The target is a DUF1877 family protein from Listeriaceae.

Target sequence: MGLHGYYYYIDEPGMREIKAGDESVFTLPMLLSLDEYWEIIHYIFCGKTKNGKTPWGYIVPLKIENEIRDSLATVYFIYPEQVRMAKDALFSITEEEFVATYSFKELKKAGLYGINWRTKKDKLEKELRINFQALRTFFNKVAQSDDCIIFYVV

Starting nanobody, numbered sequentially along the chain: QVQLVESGGGLVQAGGSLRLSCAASGATFIILMTTWFRQAPGKEREFVAAVFSASGVTTYLPSVKGRFTISRDNAKNTVYLQMSSLKPEDTAVYYCGGEIRRPPDSRFPELYWGQGTQVTVSS

Computed backbone of the complex, before any changes:
Amino acid sequence: MGLHGYYYYIDEPGMREIKAGDESVFTLPMLLSLDEYWEIIHYIFCGKTKNGKTPWGYIVPLKIENEIRDSLATVYFIYPEQVRMAKDALFSITEEEFVATYSFKELKKAGLYGINWRTKKDKLEKELRINFQALRTFFNKVAQSDDCIIFYVV
Amino acid sequence: QVQLVESGGGLVQAGGSLRLSCAASGATFIILMTTWFRQAPGKEREFVAAVFSASGVTTYLPSVKGRFTISRDNAKNTVYLQMSSLKPEDTAVYYCGGEIRRPPDSRFPELYWGQGTQVTVSS
Repeated sequence: MGLHGYYYYIDEPGMREIKAGDESVFTLPMLLSLDEYWEIIHYIFCGKTKNGKTPWGYIVPLKIENEIRDSLATVYFIYPEQVRMAKDALFSITEEEFVATYSFKELKKAGLYGINWRTKKDKLEKELRINFQALRTFFNKVAQSDDCIIFYVV
Repeated sequence: QVQLVESGGGLVQAGGSLRLSCAASGATFIILMTTWFRQAPGKEREFVAAVFSASGVTTYLPSVKGRFTISRDNAKNTVYLQMSSLKPEDTAVYYCGGEIRRPPDSRFPELYWGQGTQVTVSS
């Protein structure tokens, strides 16, 4: 069974409809997929699997304060000011600095979702580089407006 | 290019059953999620059901839950919507939508639509 992390963005009125239950997040067009690498990326930025410190914890926003309960999946939201903070954090480091932040040995030892004994170092690094650049592109786009981000794992 | 083609629509009596198919074809792609929507004349397009490819998780519009089943045949790149206990209010054009990425290493899926298939449920 594979759990993937997905992103959508929406204006504040649309976010209120989602939070009120008047609109399902799962009917919205998907705009970014991290595949199975969502927990790994949160860990790389934050040193822990959930509730990472601001601003880094807003990039893959596995923060309890941003959680919306849903019967199908765990759904997270971040407000425009938090989106801008995450974008600035993403742009404060290069791709090379990002991959230098972790070691493959550490990641395998940490018990993270998306890593097991079959995981190959070079493939994992390639996927993380792709996801890092995709995150920068996505957050930069959304941060130019007053939109919210929705993130969910399913 | 990726194409989604629906089939299986038709005319059926209330209480009857139909199975819709959504077949995906084309160059190398990855389907992340397949969704069925429906649209009756003069109404907005309505979500019906979805299946996430990686997890196999399904979700349904409340009014069809227990009557409709979405399923996937990975070998055929085909998603089905089994509809039972059909009602006149289920009459609509049914569209499949796919959240599909191409090339496979893209992280930005695009939404693809089929042309639709008519379902008419008579009293």

All structures and binding effects described here are computed, and none is measured.

## Mutant 1

What does Glu99Asp/Ile100Val/Pro109Val, in the nanobody's CDR3, do? Predicted binding is about unchanged, so the starting design remains the incumbent. Val109 has the backbone NH that proline lacks and gains a backbone hydrogen bond with target Leu31. The shorter Asp99 loses target Pro29 and a hydrogen bond to target Met30, perhaps offsetting that gain. Position 100 makes no lasting contact either way.

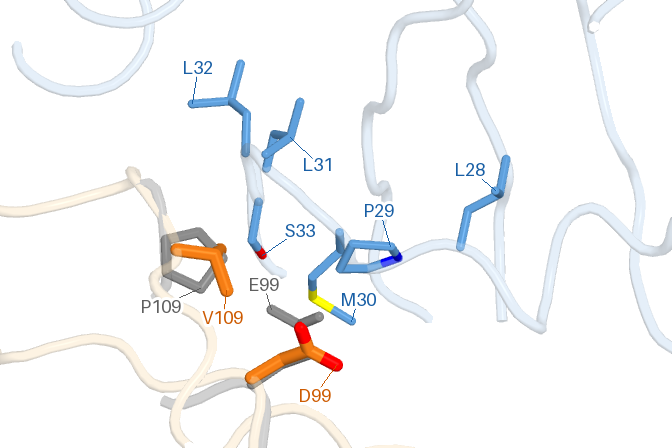
Pro109Val and Glu99Asp near target Pro29, Met30 and Leu31, with old side chains gray, new ones orange and target residues blue. These views use one predicted model apiece and draw its polar contacts as dashes; the text follows the consensus of the predictions, so the two can differ.

## Mutant 2

How does Leu32Arg/Asp105Gly/Arg107Lys fare? It is predicted to diminish binding sharply, and no reliable complex emerges. In the incumbent, CDR1's Leu32 rests on target Tyr6 and Met30, while CDR3's Arg107 forms salt bridges with target Asp35 and Glu127, and Asp105 only grazes the target. Disturbing both a hydrophobic and a charged contact may be too much.

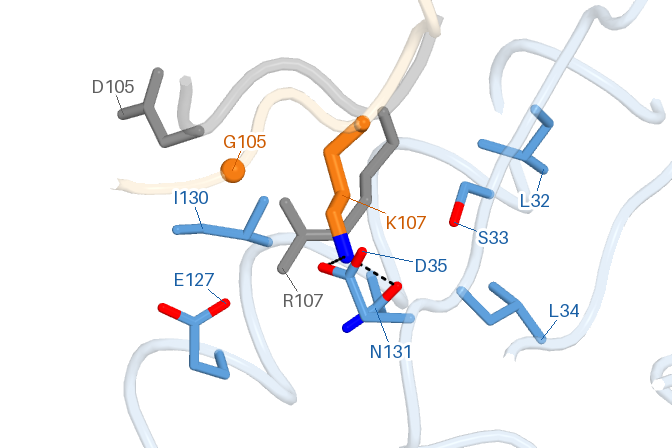
Arg107Lys and Asp105Gly near target Asp35, Glu127 and Ile130.

## Mutant 3

What happens with Glu99Asp/Pro109Val? The pair is predicted to boost binding and becomes the incumbent. Val109 keeps proline's packing on target Met30, Leu31 and Leu32 and adds the backbone bond to Leu31. This time Asp99 retains its hydrogen bond to the target Met30 backbone. Only Ile100Val separates this from the first mutant, so isoleucine seems preferable there despite having no stable target contact.

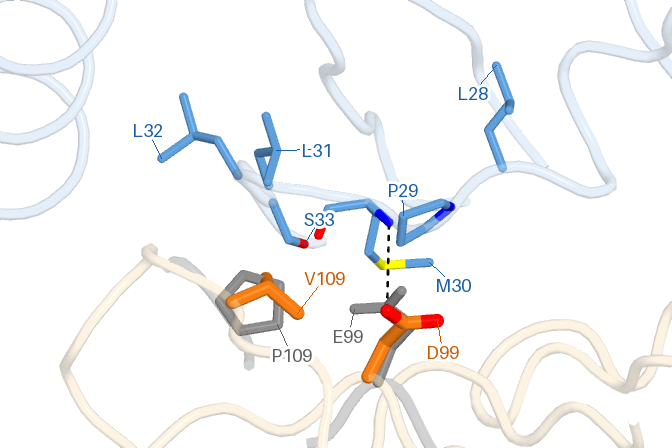
Pro109Val and Glu99Asp beside target Pro29 through Leu32.

## Mutant 4

Does Ser55Asn/Asp99Phe shift the prediction? Hardly at all, and the incumbent stays. In CDR2, Asn55 replaces serine's packing on target Val154 with hydrogen bonds to the backbone of target Gly2 and Val154. Phe99 gives up the hydrogen bond to target Met30 but packs on it and on Pro29. These exchanges may roughly balance.

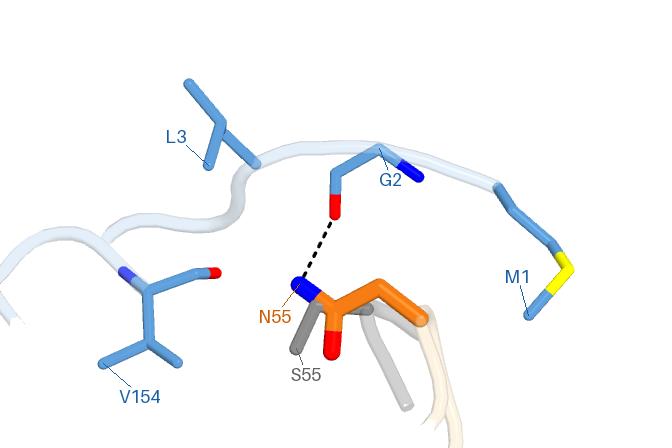
Ser55Asn near target Gly2 and Val154.

## Mutant 5

What follows from Leu32Tyr/Asp99Gln/Phe108Lys? The model predicts greatly diminished binding. Phe108 in CDR3 lies against target Leu32, Ala134 and Thr137, a largely nonpolar patch that the charged Lys108 scarcely reaches. Tyr32 gains a hydrogen bond to target Asp35, but the nanobody's Arg101 loses its salt bridge to that residue. Gln99 preserves aspartate's contacts, so the other mutations are likelier causes.

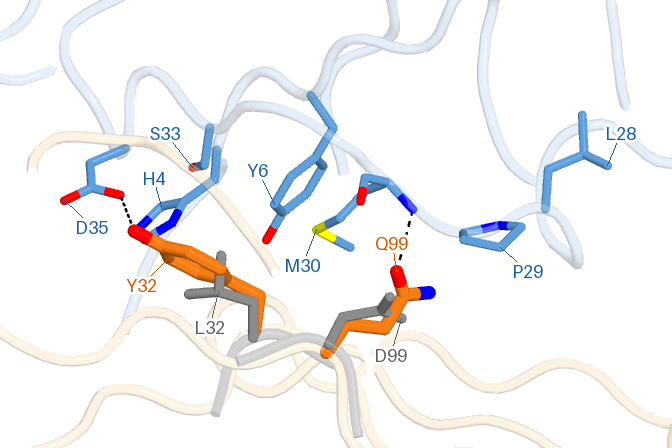
Leu32Tyr and Asp99Gln near target Tyr6, Met30 and Asp35.

## Mutant 6

How about Gly56Phe/Asp105Met/Val109Gln? Predicted binding diminishes steeply, with no dependable pose. The incumbent's Gly56 and Asp105 only brush the target, whereas Val109 sits on target Met30, Leu31 and Leu32. Polar glutamine may suit that greasy stretch poorly, though replacing glycine could also strain CDR2.

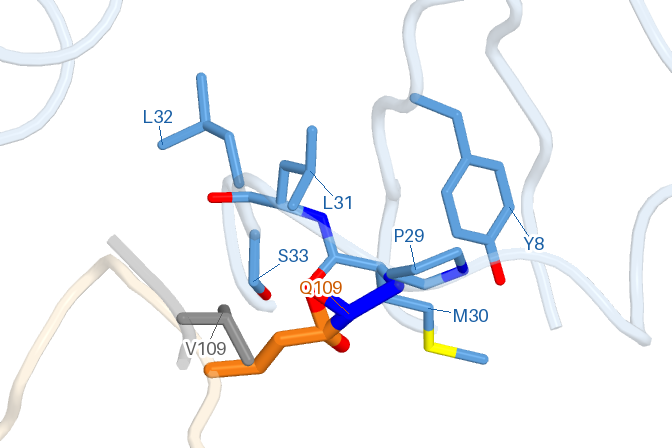
Val109Gln beside target Met30, Leu31 and Leu32.

## Mutant 7

What is the effect of Arg107Lys/Val109Ile? It is predicted to diminish binding. Lys107 keeps both salt bridges but loses the hydrogen bond to target Asn131 and the packing on target Ser33. Ile109 reproduces valine's contacts. This suggests that arginine's broad guanidinium group supplies more than charge, although neither mutation is tested alone.

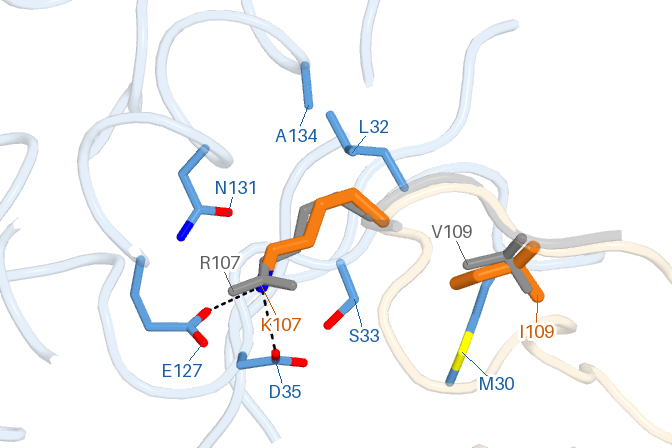
Arg107Lys and Val109Ile near target Leu32, Asp35, Glu127 and Asn131.

## Mutant 8

Where does Met33Pro/Phe52Tyr lead? It leads to much diminished predicted binding and no trustworthy complex. In the incumbent, CDR1's Met33 touches target Met30, and CDR2's Phe52 nestles among target Tyr6, Met30, Tyr152 and Val154. Proline could distort the backbone, and tyrosine adds a hydroxyl to a hydrophobic site, but this mutant cannot separate the two.

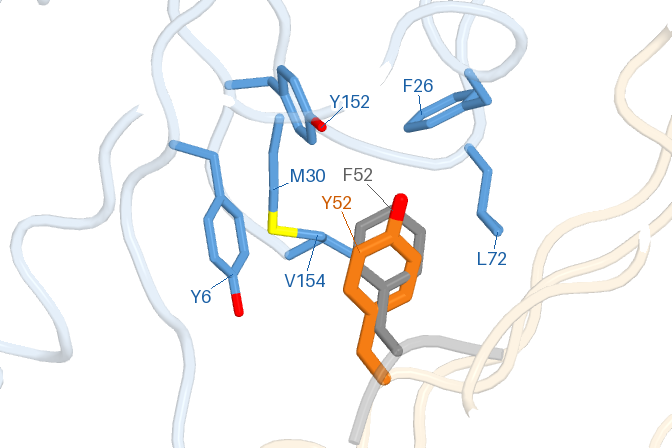
Phe52Tyr among target Tyr6, Met30, Tyr152 and Val154.

## Mutant 9

How does Ala54Leu/Asp99Glu/Leu111Val compare? It is expected to diminish binding markedly. Leu54 still touches target His4 but loses alanine's backbone hydrogen bond with target Gly2, perhaps because its bulk displaces CDR2. In CDR3, the shorter Val111 nearly loses target Pro29. Glu99 simply recovers the contacts it has in the starting design.

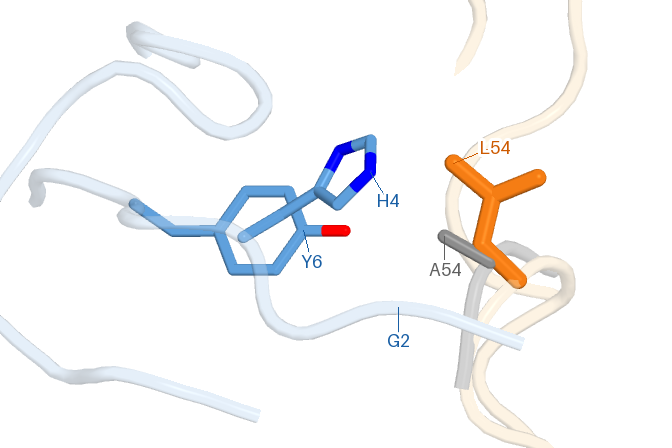
Ala54Leu near target Gly2, His4 and Tyr6.

## Mutant 10

What does the model make of Gly56Asp/Phe108Lys/Leu111Val? It predicts severely diminished binding and finds no convincing pose. The mutations remove the ring that covers target Leu32, Ala134 and Thr137, shorten the side chain on target Pro29, and put a charge near target Met1. Lys108 and Val111 each appear in an earlier mutant with a large loss, but never alone.

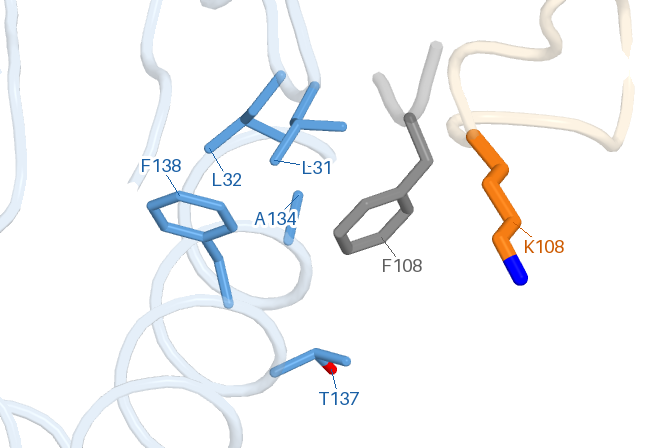
Phe108Lys, overlaid on the earlier design's pose, near target Leu32, Ala134 and Thr137.

## Mutant 11

What comes of Leu32Ala/Phe108Met/Leu111Thr? Binding is predicted to diminish. Ala32 still reaches target Met30, but Met108 only skims the patch that phenylalanine covers, and Thr111 makes little contact with target Pro29. Hydrophobicity alone seems insufficient at 108, where a flat, rigid ring may fit better.

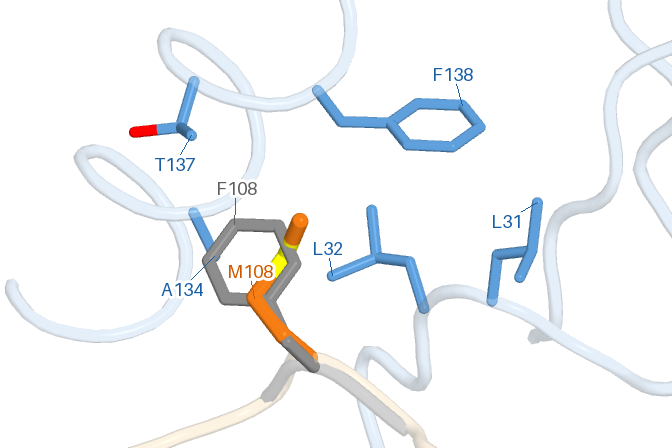
Phe108Met near target Leu31, Leu32, Ala134 and Phe138.

## Mutant 12

And Val57Ile/Leu111Glu? This pair is predicted to diminish binding. Ile57 in CDR2 meets target Leu72 and Val154 just as valine does, although neighboring Ser55 loses its packing on Val154. Glu111 lets go of target Pro29, plausibly because a carboxylate prefers water to a nonpolar ring.

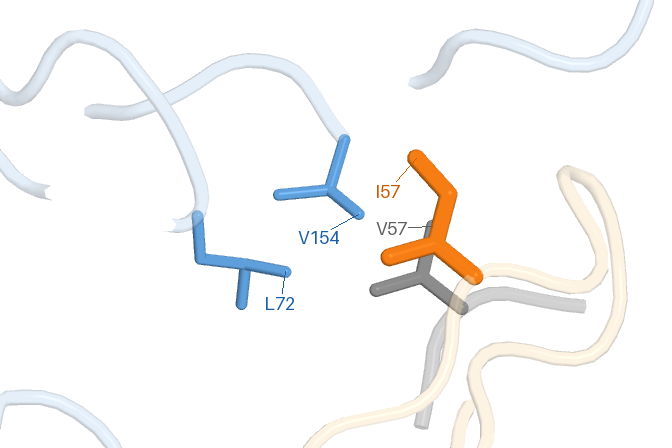
Val57Ile beside target Leu72 and Val154.

## Mutant 13

How does Met33Lys/Phe52Tyr/Arg102Pro turn out? It is predicted to boost binding and takes over as incumbent. Lys33 still packs on target Met30, and its amine can donate hydrogen bonds, here to the backbone of target Phe26 and Leu28. Tyr52 keeps phenylalanine's contacts and adds target Phe26. Position 102 has no lasting contact before or after. Since tyrosine is tolerated here, Pro33 is the likelier problem in Met33Pro/Phe52Tyr.

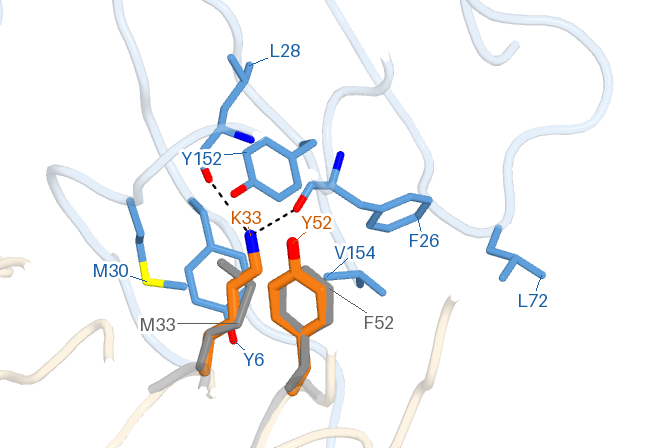
Phe52Tyr and Met33Lys near target Phe26, Leu28, Met30 and Tyr152.

## Mutant 14

What does Tyr52Met/Arg101Thr/Arg107Asn bring? It brings a large drop in predicted binding. Thr101 loses the salt bridge to target Asp35. Asn107 still hydrogen bonds to target Ser33 and Asn131 but, being neutral, forms no salt bridge with Asp35 or Glu127. Met52 also loses target Tyr152. Leaving both target carboxylates without these partners probably contributes heavily.

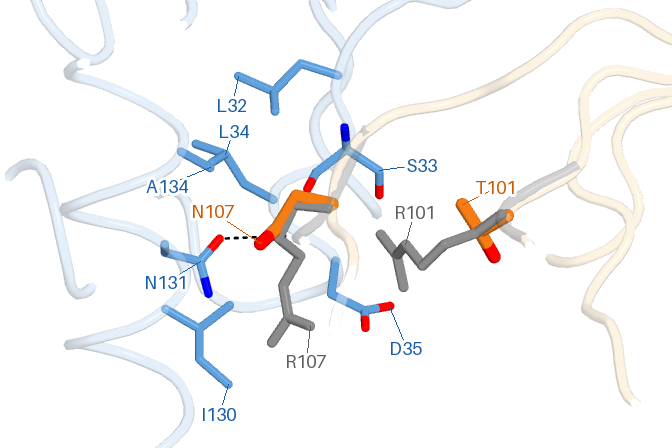
Arg107Asn and Arg101Thr near target Ser33, Asp35 and Asn131.

## Mutant 15

What results from Ile30Thr/Tyr52Phe/Ser53Thr? The computation predicts boosted binding, making this the new incumbent. Phe52 touches the same target residues as tyrosine, and neither position 30 in CDR1 nor 53 in CDR2 holds a target contact before or after. The nanobody's Leu111 regains packing on target Pro29, but the contacts otherwise leave the gain unexplained.

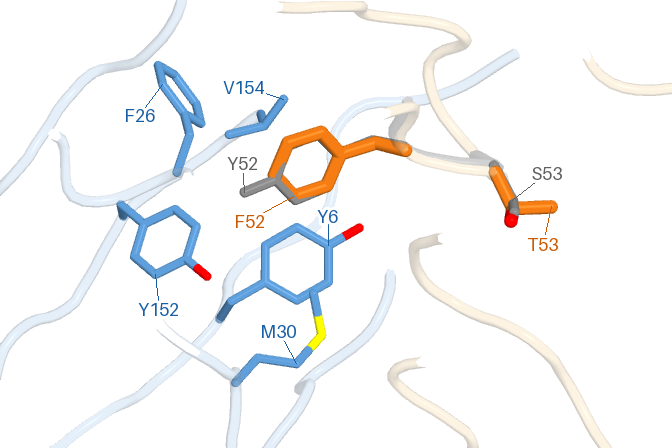
Tyr52Phe and Ser53Thr, with target Tyr6, Phe26, Met30, Tyr152 and Val154.

## Mutant 16

How does Thr59Ile/Ser106Ala/Phe108Tyr perform? It is predicted to diminish binding. Ile59 in CDR2 adds target Leu72 to its contact with Phe26, and position 106 stays peripheral. Tyr108, however, loses phenylalanine's packing on target Leu32, Ala134, Thr137 and Phe138. The patch may have no room for the hydroxyl.

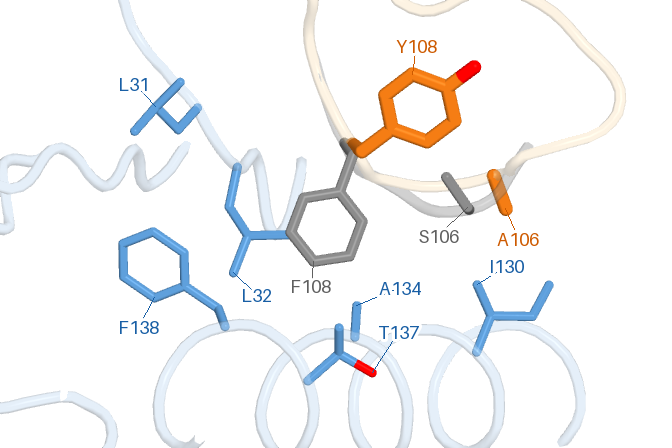
Phe108Tyr and Ser106Ala near target Ile130, Ala134, Thr137 and Phe138.

## Mutant 17

What is the outcome of Arg101His/Arg107His/Val109Phe? Predicted binding diminishes drastically, and no credible pose remains. Histidine is shorter than arginine and mostly neutral, so it is unlikely to sustain the salt bridges to target Asp35 and Glu127. Phe109 may also crowd target Met30, Leu31 and Leu32, where valine fits.

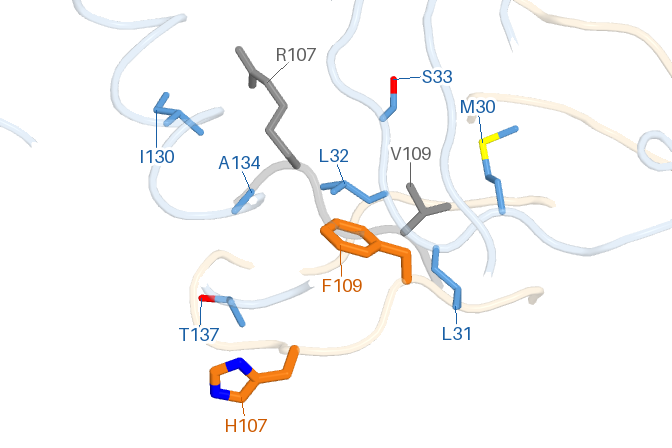
Arg107His and Val109Phe, overlaid on the earlier design's pose, near target Met30, Leu32, Ser33 and Ile130.

## What the predictions favor

The best design is mutant 15, carrying Ile30Thr/Met33Lys/Ser53Thr/Glu99Asp/Arg102Pro/Pro109Val. It is predicted to bind far better than the start, with a confidently modelled interface.

Final sequence: QVQLVESGGGLVQAGGSLRLSCAASGATFTILKTTWFRQAPGKEREFVAAVFTASGVTTYLPSVKGRFTISRDNAKNTVYLQMSSLKPEDTAVYYCGGDIRPPPDSRFVELYWGQGTQVTVSS

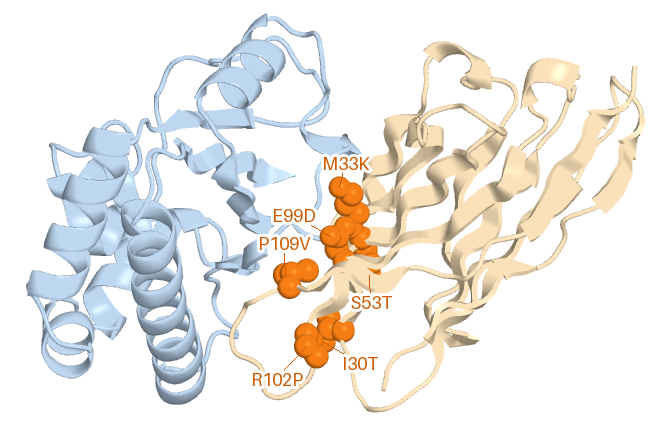
The final complex, with the target pale blue, the nanobody pale orange and side chains that differ from the start as orange spheres.

The predictions favor hydrophobic packing around target Met30, flanked by backbone hydrogen bonds and salt bridges. On the nanobody, that means phenylalanine or tyrosine at 52 against target Tyr6, Phe26, Met30, Tyr152 and Val154, phenylalanine at 108 against target Leu32 and the Ala134 helix, and leucine at 32 and 111 on target Met30 and Pro29 respectively. Valine at 109 combines compact packing with a backbone bond to target Leu31. Lys33 and Asp99 hydrogen bond to the target loop around Pro29, while small Ala54 accompanies a backbone bond to target Gly2. Arginines at 101 and 107 pair with target Asp35, and Arg107 also engages target Glu127 and Asn131.

The predictions disfavor replacing those arginines or Phe108, putting proline at 33, enlarging 54, placing glutamine or phenylalanine at 109, and using shorter or charged side chains at 111. Because every mutant combines mutations, these preferences for individual positions remain inferences.